# A nanobody against a translation elongation factor-like protein

The target, a translation elongation factor-like protein (possibly a single domain of it) from the Microgenomates group: MAKEGKKVGIVTHFYDKLGVGIIKLEGPLKKGDHLRFEGHSTNFDQVVSEMQFDHKDIDSGAKGKEVGIKLDDKVREGDKVYLV

The starting nanobody, numbered sequentially along its chain: QVQLQESGGGLVQAGGSLRLSCAASGSFDRFDRMGWYRQAPGKQRELLASIGSEGSTDYADSVKDRFTISRDNAKNTVYLQINSLKPEDTAVYYCNSYPPFIPPGELSYWGQGTQVTVSS

Predicted complex (target, then binder):
Amino acid sequence: MAKEGKKVGIVTHFYDKLGVGIIKLEGPLKKGDHLRFEGHSTNFDQVVSEMQFDHKDIDSGAKGKEVGIKLDDKVREGDKVYLV
Amino acid sequence: QVQLQESGGGLVQAGGSLRLSCAASGSFDRFDRMGWYRQAPGKQRELLASIGSEGSTDYADSVKDRFTISRDNAKNTVYLQINSLKPEDTAVYYCNSYPPFIPPGELSYWGQGTQVTVSS
């Protein structure tokens, strides 16, 4: 990876009809962060605008939490998530 | 389709307790939030309690000191312990599930309900 991209998580679930991805965090994440999603069929960037943990709106998420984020494009379980 | 099956209702004397269960099956997503509602005759369905996949809970003020929601993710089952029952608690009790970012009542899956009747 370029030194600018730090892995922050892995996609663990995707609600395809709603465009919501569940991401297990491997590092901290906050609203406004820029993310890159990468996988075999996945390559796009987006900004975190809304984030939920356990159906509650949150401003930041910690390592180990599975957070929900509205996504601009499709992802698959196992896709990697980087801070960019 | 998600299938939800409520059980545990019945006739109980005032002051008594019941434990309601709701088992989810079919295309249920384990990240859904699950909730318990009730509807008494002539009244709107009201939210009593809800619980997320990671265990966070919310309660209506009217029941927060008497009702307890819990969840067994391995069994895709949610429970409602209802204590110190009053005749006013008589209603059909429903469970539902709904995904993140969706308000309860939209894109929700509902069970058939279980009747709780509290006698004086």

The site comprised the target's strand residues T12, H13, Y15, V20, I22, E66 and G68 to K70, with L18 and the stretch from E50 to K56 in loops. All structures and effects on binding described here were computed with a model, and none was measured. Each step was made on the best design so far and compared with it.

## The three binding loops

Step 1, G52R+I102F, was predicted to bind worse than the starting nanobody. It added a long cationic side chain to CDR2 and an aromatic ring to CDR3. Neither design could be placed reliably on the target, so contacts offered no explanation, and both mutations were dropped.

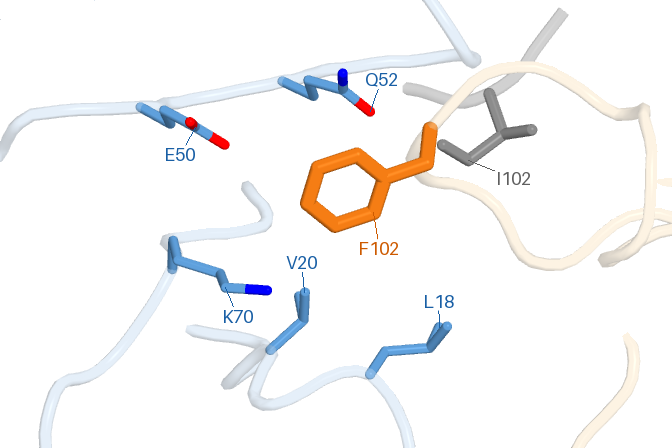
I102F near target L18, V20 and K70, with the old binder laid onto the new pose; old side chains are gray, new ones orange and target residues blue. Each close-up shows one of several predicted models, with close polar atoms joined by dashes; the discussion ignores those that don't recur across predictions.

In step 2, T57S+P99L+P100K also gave worse predicted binding. It trimmed a CDR2 threonine and replaced two CDR3 prolines, which normally restrain the backbone. The binding position remained uncertain, leaving the cause open, and the starting sequence stayed.

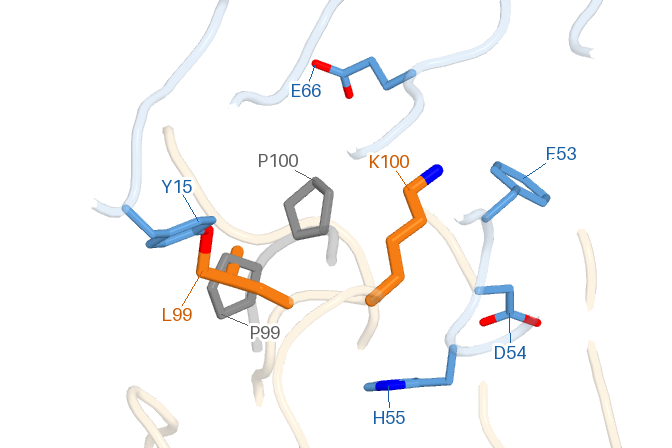
P99L and P100K near target Y15, F53 and H55, with the old binder laid onto the new pose.

With F31Y in CDR1, step 3 was predicted to bind better, and the mutation was kept. The nanobody now had a well-defined position. Its Y31 lay against target T12, H13, Y15 and I22, hydrogen-bonded to the T12 backbone and made a backbone hydrogen bond with Y15. Tyrosine differs from phenylalanine only by a hydroxyl, which probably gave the ring a polar anchor in this partly polar patch.

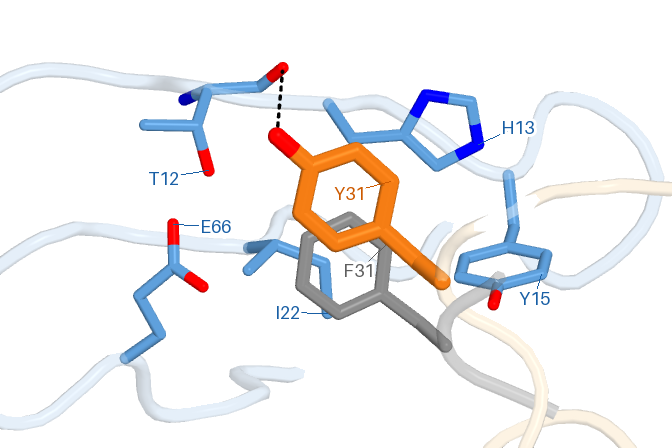
F31Y with target T12, H13, Y15, I22 and E66.

## CDR2 and the target loop around D54

G55F, in step 4, was expected to bind better still and was carried forward. The glycine had made no lasting contact, whereas F55 formed a backbone hydrogen bond with target D54. Binder Y31 gained a hydrogen bond to T12, and binder R33 one to the D54 backbone. The new ring showed no packing of its own, so any benefit may have come from restricting a flexible loop.

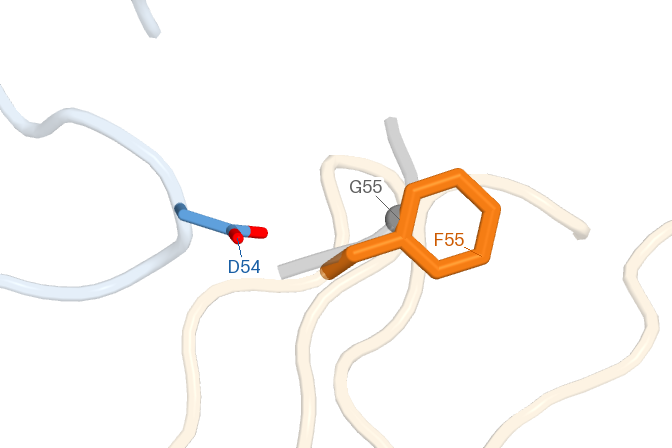
G55F beside target D54.

Step 5 combined S53T+E54D+P100K, and the variant was predicted to bind far worse. Binder S53 and E54 had both made backbone hydrogen bonds with target D54, with E54 also resting on F53 and D54. In CDR3, P100 had lain against target Y15, V20 and H55. The discarded variant had no dependable placement. A flexible, charged lysine plausibly suited that largely nonpolar spot poorly, although P100K was never tried alone.

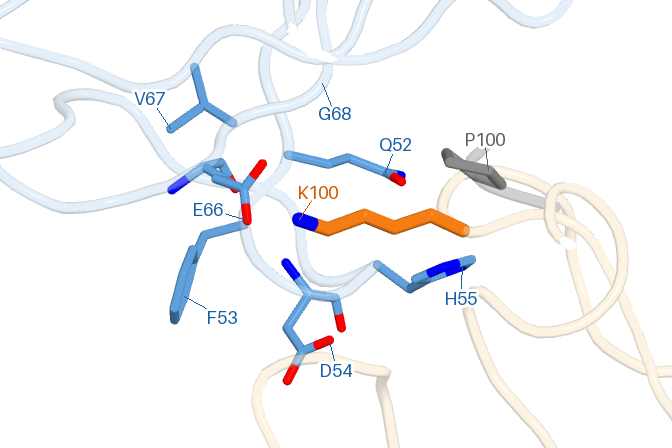
P100K near target F53, H55 and E66, with the variant laid onto the earlier design's pose.

The pair S53D+E54H in step 6 was modelled to bind better and joined the design. Binder E54 had sat close to the like charge of target E66. Histidine removed that repulsion and packed against E66 as well as F53 and D54, while binder R30 gained a salt bridge to E66. Binder D53 kept the serine's backbone hydrogen bond but brought a negative charge near target D54, and P100 lost touch with V20. Charge relief at E66 was a plausible benefit, but the two mutations could not be separated here.

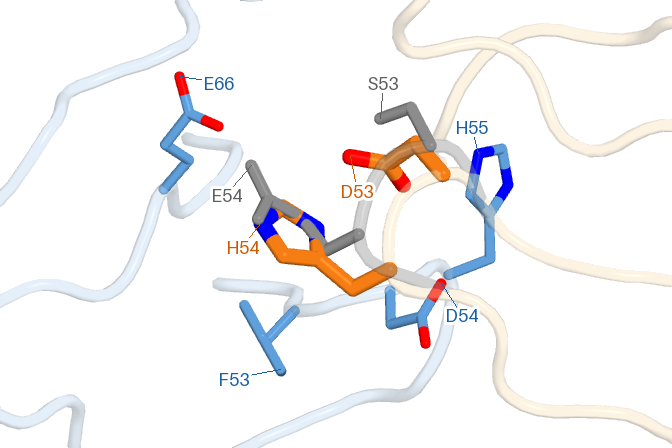
S53D and E54H with target F53, D54, H55 and E66.

## CDR1 and CDR2 around target H13, Y15 and D54

Predicted binding was worse in step 7, Y31R+G52F, and neither mutation was retained. Binder Y31 had packed against target H13, Y15, I22 and E66. Arginine kept a hydrogen bond to T12 and formed a salt bridge with E66, but its packing was confined to T12. Binder D29 and D32 each lost a hydrogen bond to Y15. In CDR2, F52 leaned on target F53 and D54, where glycine had only grazed D54. The new contacts apparently could not replace those of the tyrosine, though F52 may have carried its own cost.

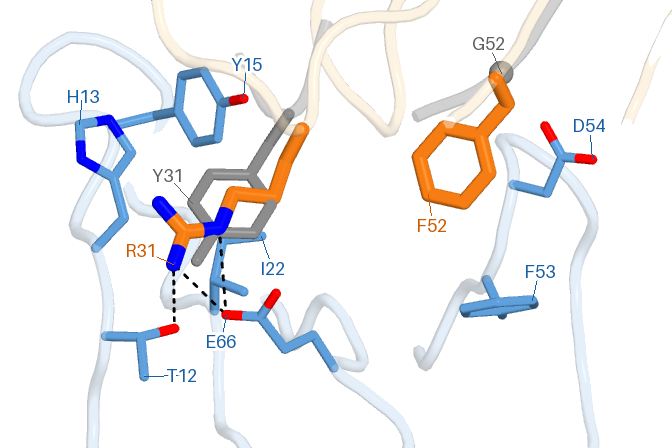
Y31R and G52F with target T12, H13, Y15, F53, D54 and E66.

Step 8 lengthened a CDR1 side chain by one carbon with D32E, which was predicted to bind worse and was dropped. The aspartate had engaged target Y15 through both backbone and side-chain hydrogen bonds. Glutamate merely brushed Y15 and H55, and binder D29 lost its bond to Y15 too. Since the charge was unchanged, reach and geometry were the likely problem.

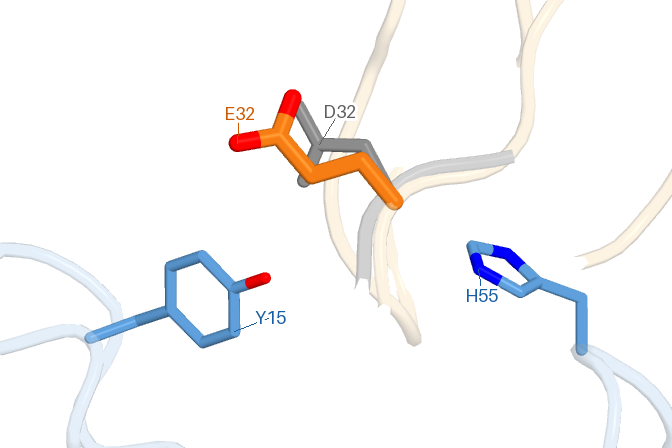
D32E with target Y15 and H55.

D32N+F55G, step 9, likewise gave a design expected to bind worse, so D32 and F55 stayed. Asparagine, similar in size to aspartate but neutral, kept one hydrogen bond to target Y15 and lost the backbone one. G55 made a backbone hydrogen bond to target D54, which F55 by then only skimmed, and binder L107 reached target L18. A poorer hold on Y15 or a looser CDR2 could each have been responsible.

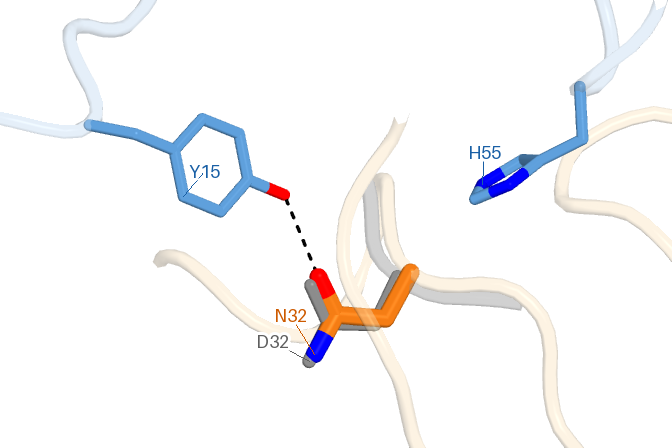
D32N with target Y15 and H55.

For D29I in step 10, predicted binding was about the same, and the mutation was not adopted. The CDR1 aspartate had packed against and hydrogen-bonded to target H13 and Y15. Isoleucine made no persistent contact, and binder D32 lost its backbone bond to Y15. The aspartate's contacts thus seemed to bring little net benefit, perhaps because stripping water from a carboxylate is costly.

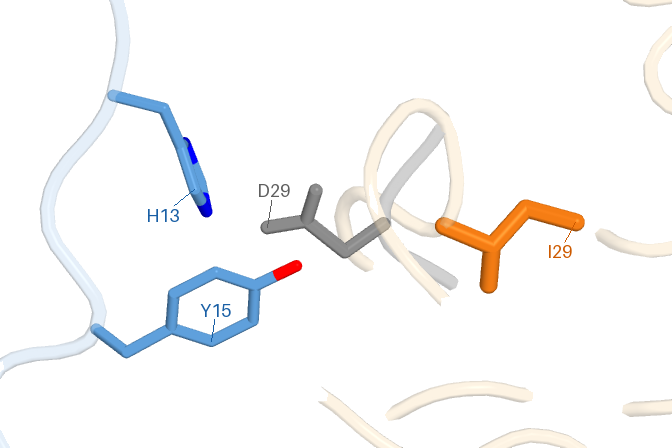
D29I with target H13 and Y15.

Step 11, D29F+H54N+S56A, was predicted to bind far worse and was set aside. Like isoleucine, F29 failed to engage the target. In CDR2, N54 still touched target D54 but gave up the histidine's backbone hydrogen bond and its packing against F53 and E66. A56 lost the serine's hydrogen bonds to D54. Binder Y31 and D32 also lost backbone bonds, although a few contacts appeared, including a salt bridge from binder R33 to D54. Because losing the contacts at position 29 had been tolerated in step 10, the CDR2 mutations were the stronger suspects.

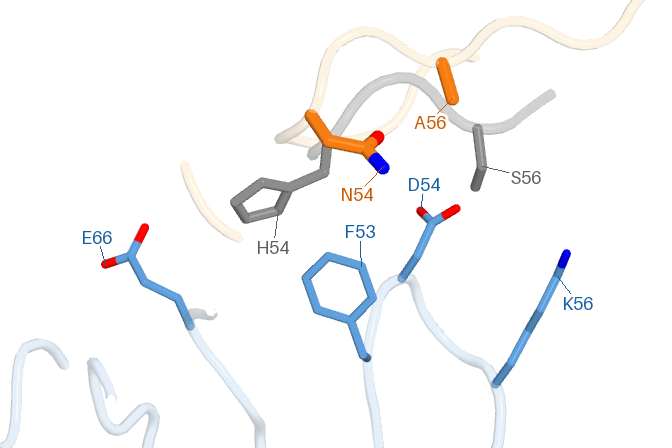
H54N and S56A with target F53, D54, K56 and E66.

## CDR3 and the surface around target L18 and V20

Three CDR3 mutations, Y98R+F101M+L107Y, made up step 12; the variant was computed to bind better, and all were kept. R98 made only glancing contact with target H55, as the tyrosine had. M101 occupied the same surface as phenylalanine, formed by target V20, E50 to Q52 and G68 to K70, and preserved the backbone hydrogen bond to Q52. Y107 packed against target L18, where the leucine had made no stable contact. That added nonpolar contact may have helped, as might methionine's flexibility, but no mutation was isolated.

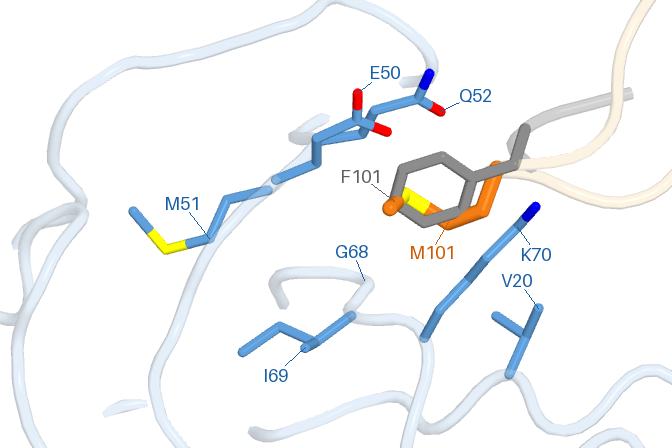
F101M with target V20, E50, M51, Q52, G68, I69 and K70.

## Polar side chains in CDR2 and CDR1

S56R in step 13 led to worse predicted binding and was not kept. The CDR2 arginine retained backbone bonding with target D54, reached the H55 backbone and packed against D54 and K56. However, the serine's side-chain hydrogen bond to D54 disappeared, as did the salt bridge between binder D58 and target K56. A long cation next to that lysine probably disturbed an arrangement that a small hydroxyl allowed.

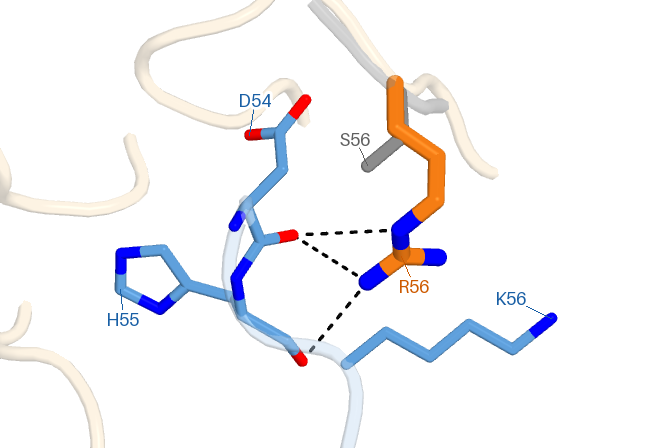
S56R with target D54, H55 and K56.

Step 14 restored the original serine with D53S, and this variant was predicted to bind far worse. The contacts did not explain it: the backbone hydrogen bond to target D54 survived, the repulsion from D54 vanished, and binder H54 gained a hydrogen bond to E66. The aspartate may have supported the shape of CDR2. It stayed, and the result suggested that it had contributed in step 6.

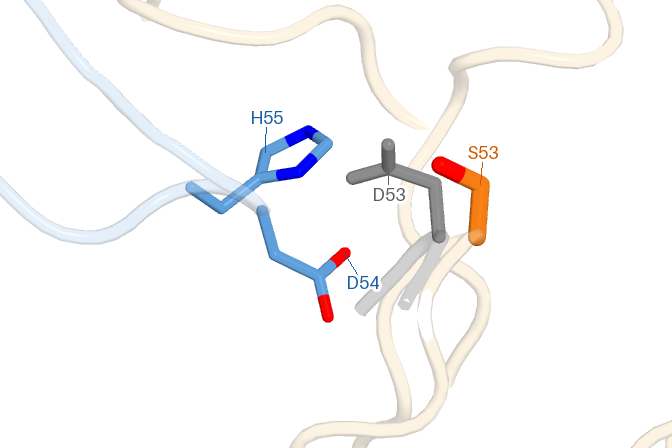
D53S with target D54 and H55.

In step 15, D29S was predicted to bind better and was adopted. In this background the aspartate had packed against target H13 and Y15 but hydrogen-bonded only to H13. Serine kept the packing and bonded to both. A small neutral hydroxyl probably met these polar rings without the cost of burying a charge, while isoleucine and phenylalanine had offered no such bonding group.

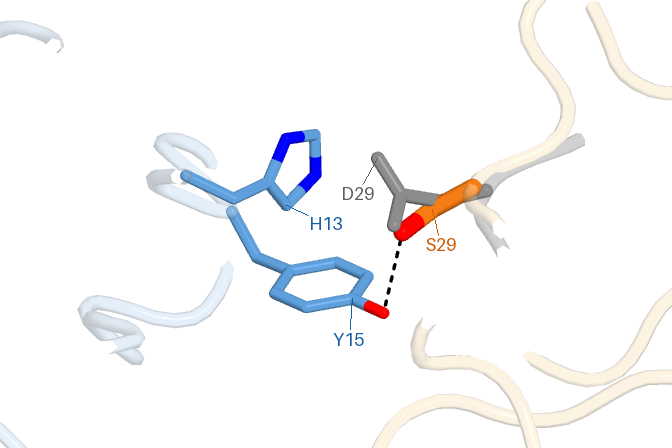
D29S with target H13 and Y15.

R33S, step 16, left predicted binding essentially unchanged, and the CDR1 arginine remained. Serine preserved both the backbone hydrogen bond to target H55 and the packing against it, and removed a positive charge near K56. That relief may have been offset by the hydrogen bonds lost from binder S29 to H13 and from binder S56 to D54.

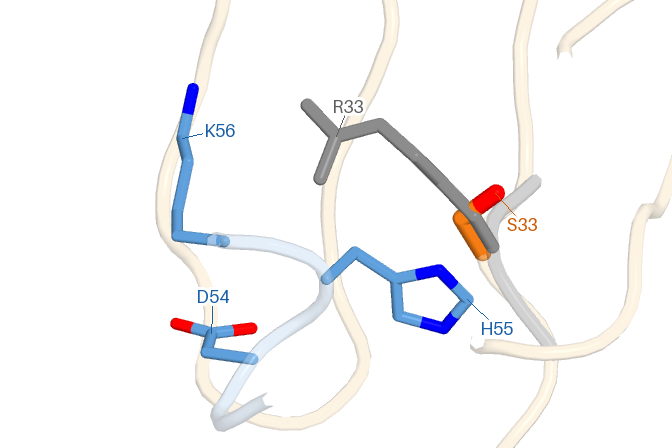
R33S with target D54, H55 and K56.

## The whole interface

The best design overall came from step 15 and carried D29S+F31Y+S53D+E54H+G55F+Y98R+F101M+L107Y. It had a confidently modelled interface and was predicted to bind far better than the starting nanobody.

Its sequence: QVQLQESGGGLVQAGGSLRLSCAASGSFSRYDRMGWYRQAPGKQRELLASIGDHFSTDYADSVKDRFTISRDNAKNTVYLQINSLKPEDTAVYYCNSRPPMIPPGEYSYWGQGTQVTVSS

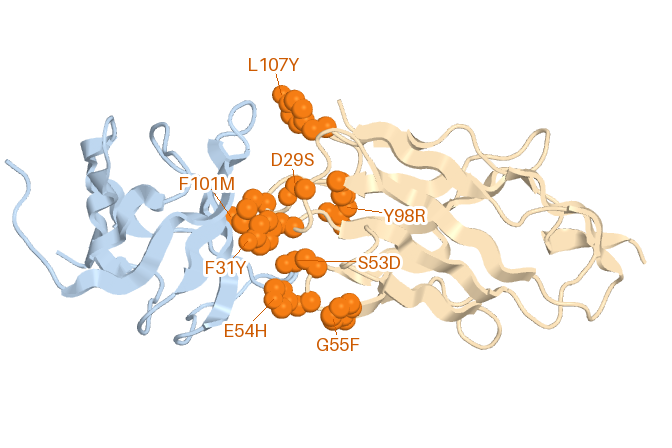
The final complex, with the target pale blue, the binder pale orange and the side chains that differ from the start as orange spheres.

In CDR1, the predictions favored tyrosine at binder position 31, packing among target H13, Y15 and I22 and hydrogen-bonding to T12 and E66. They also favored a small hydroxyl at 29 and aspartate at 32, both directed at Y15, with R30 paired to E66. In CDR2, the preferred set was aspartate at 53, histidine at 54, phenylalanine at 55 and serine at 56, all along target D54, with D58 paired to K56. CDR3 supplied mostly nonpolar contact: P99 and P100 against target Y15, methionine at 101 over V20 and its neighbours, and I102 and Y107 against L18.

The predictions argued against lengthening the acid at binder position 32, placing arginine at 56 or returning to serine at 53. With less certainty, since these came only in combinations, they also disfavored bulky residues at 52, lysine at 100 and loss of the ring at 31 or 54.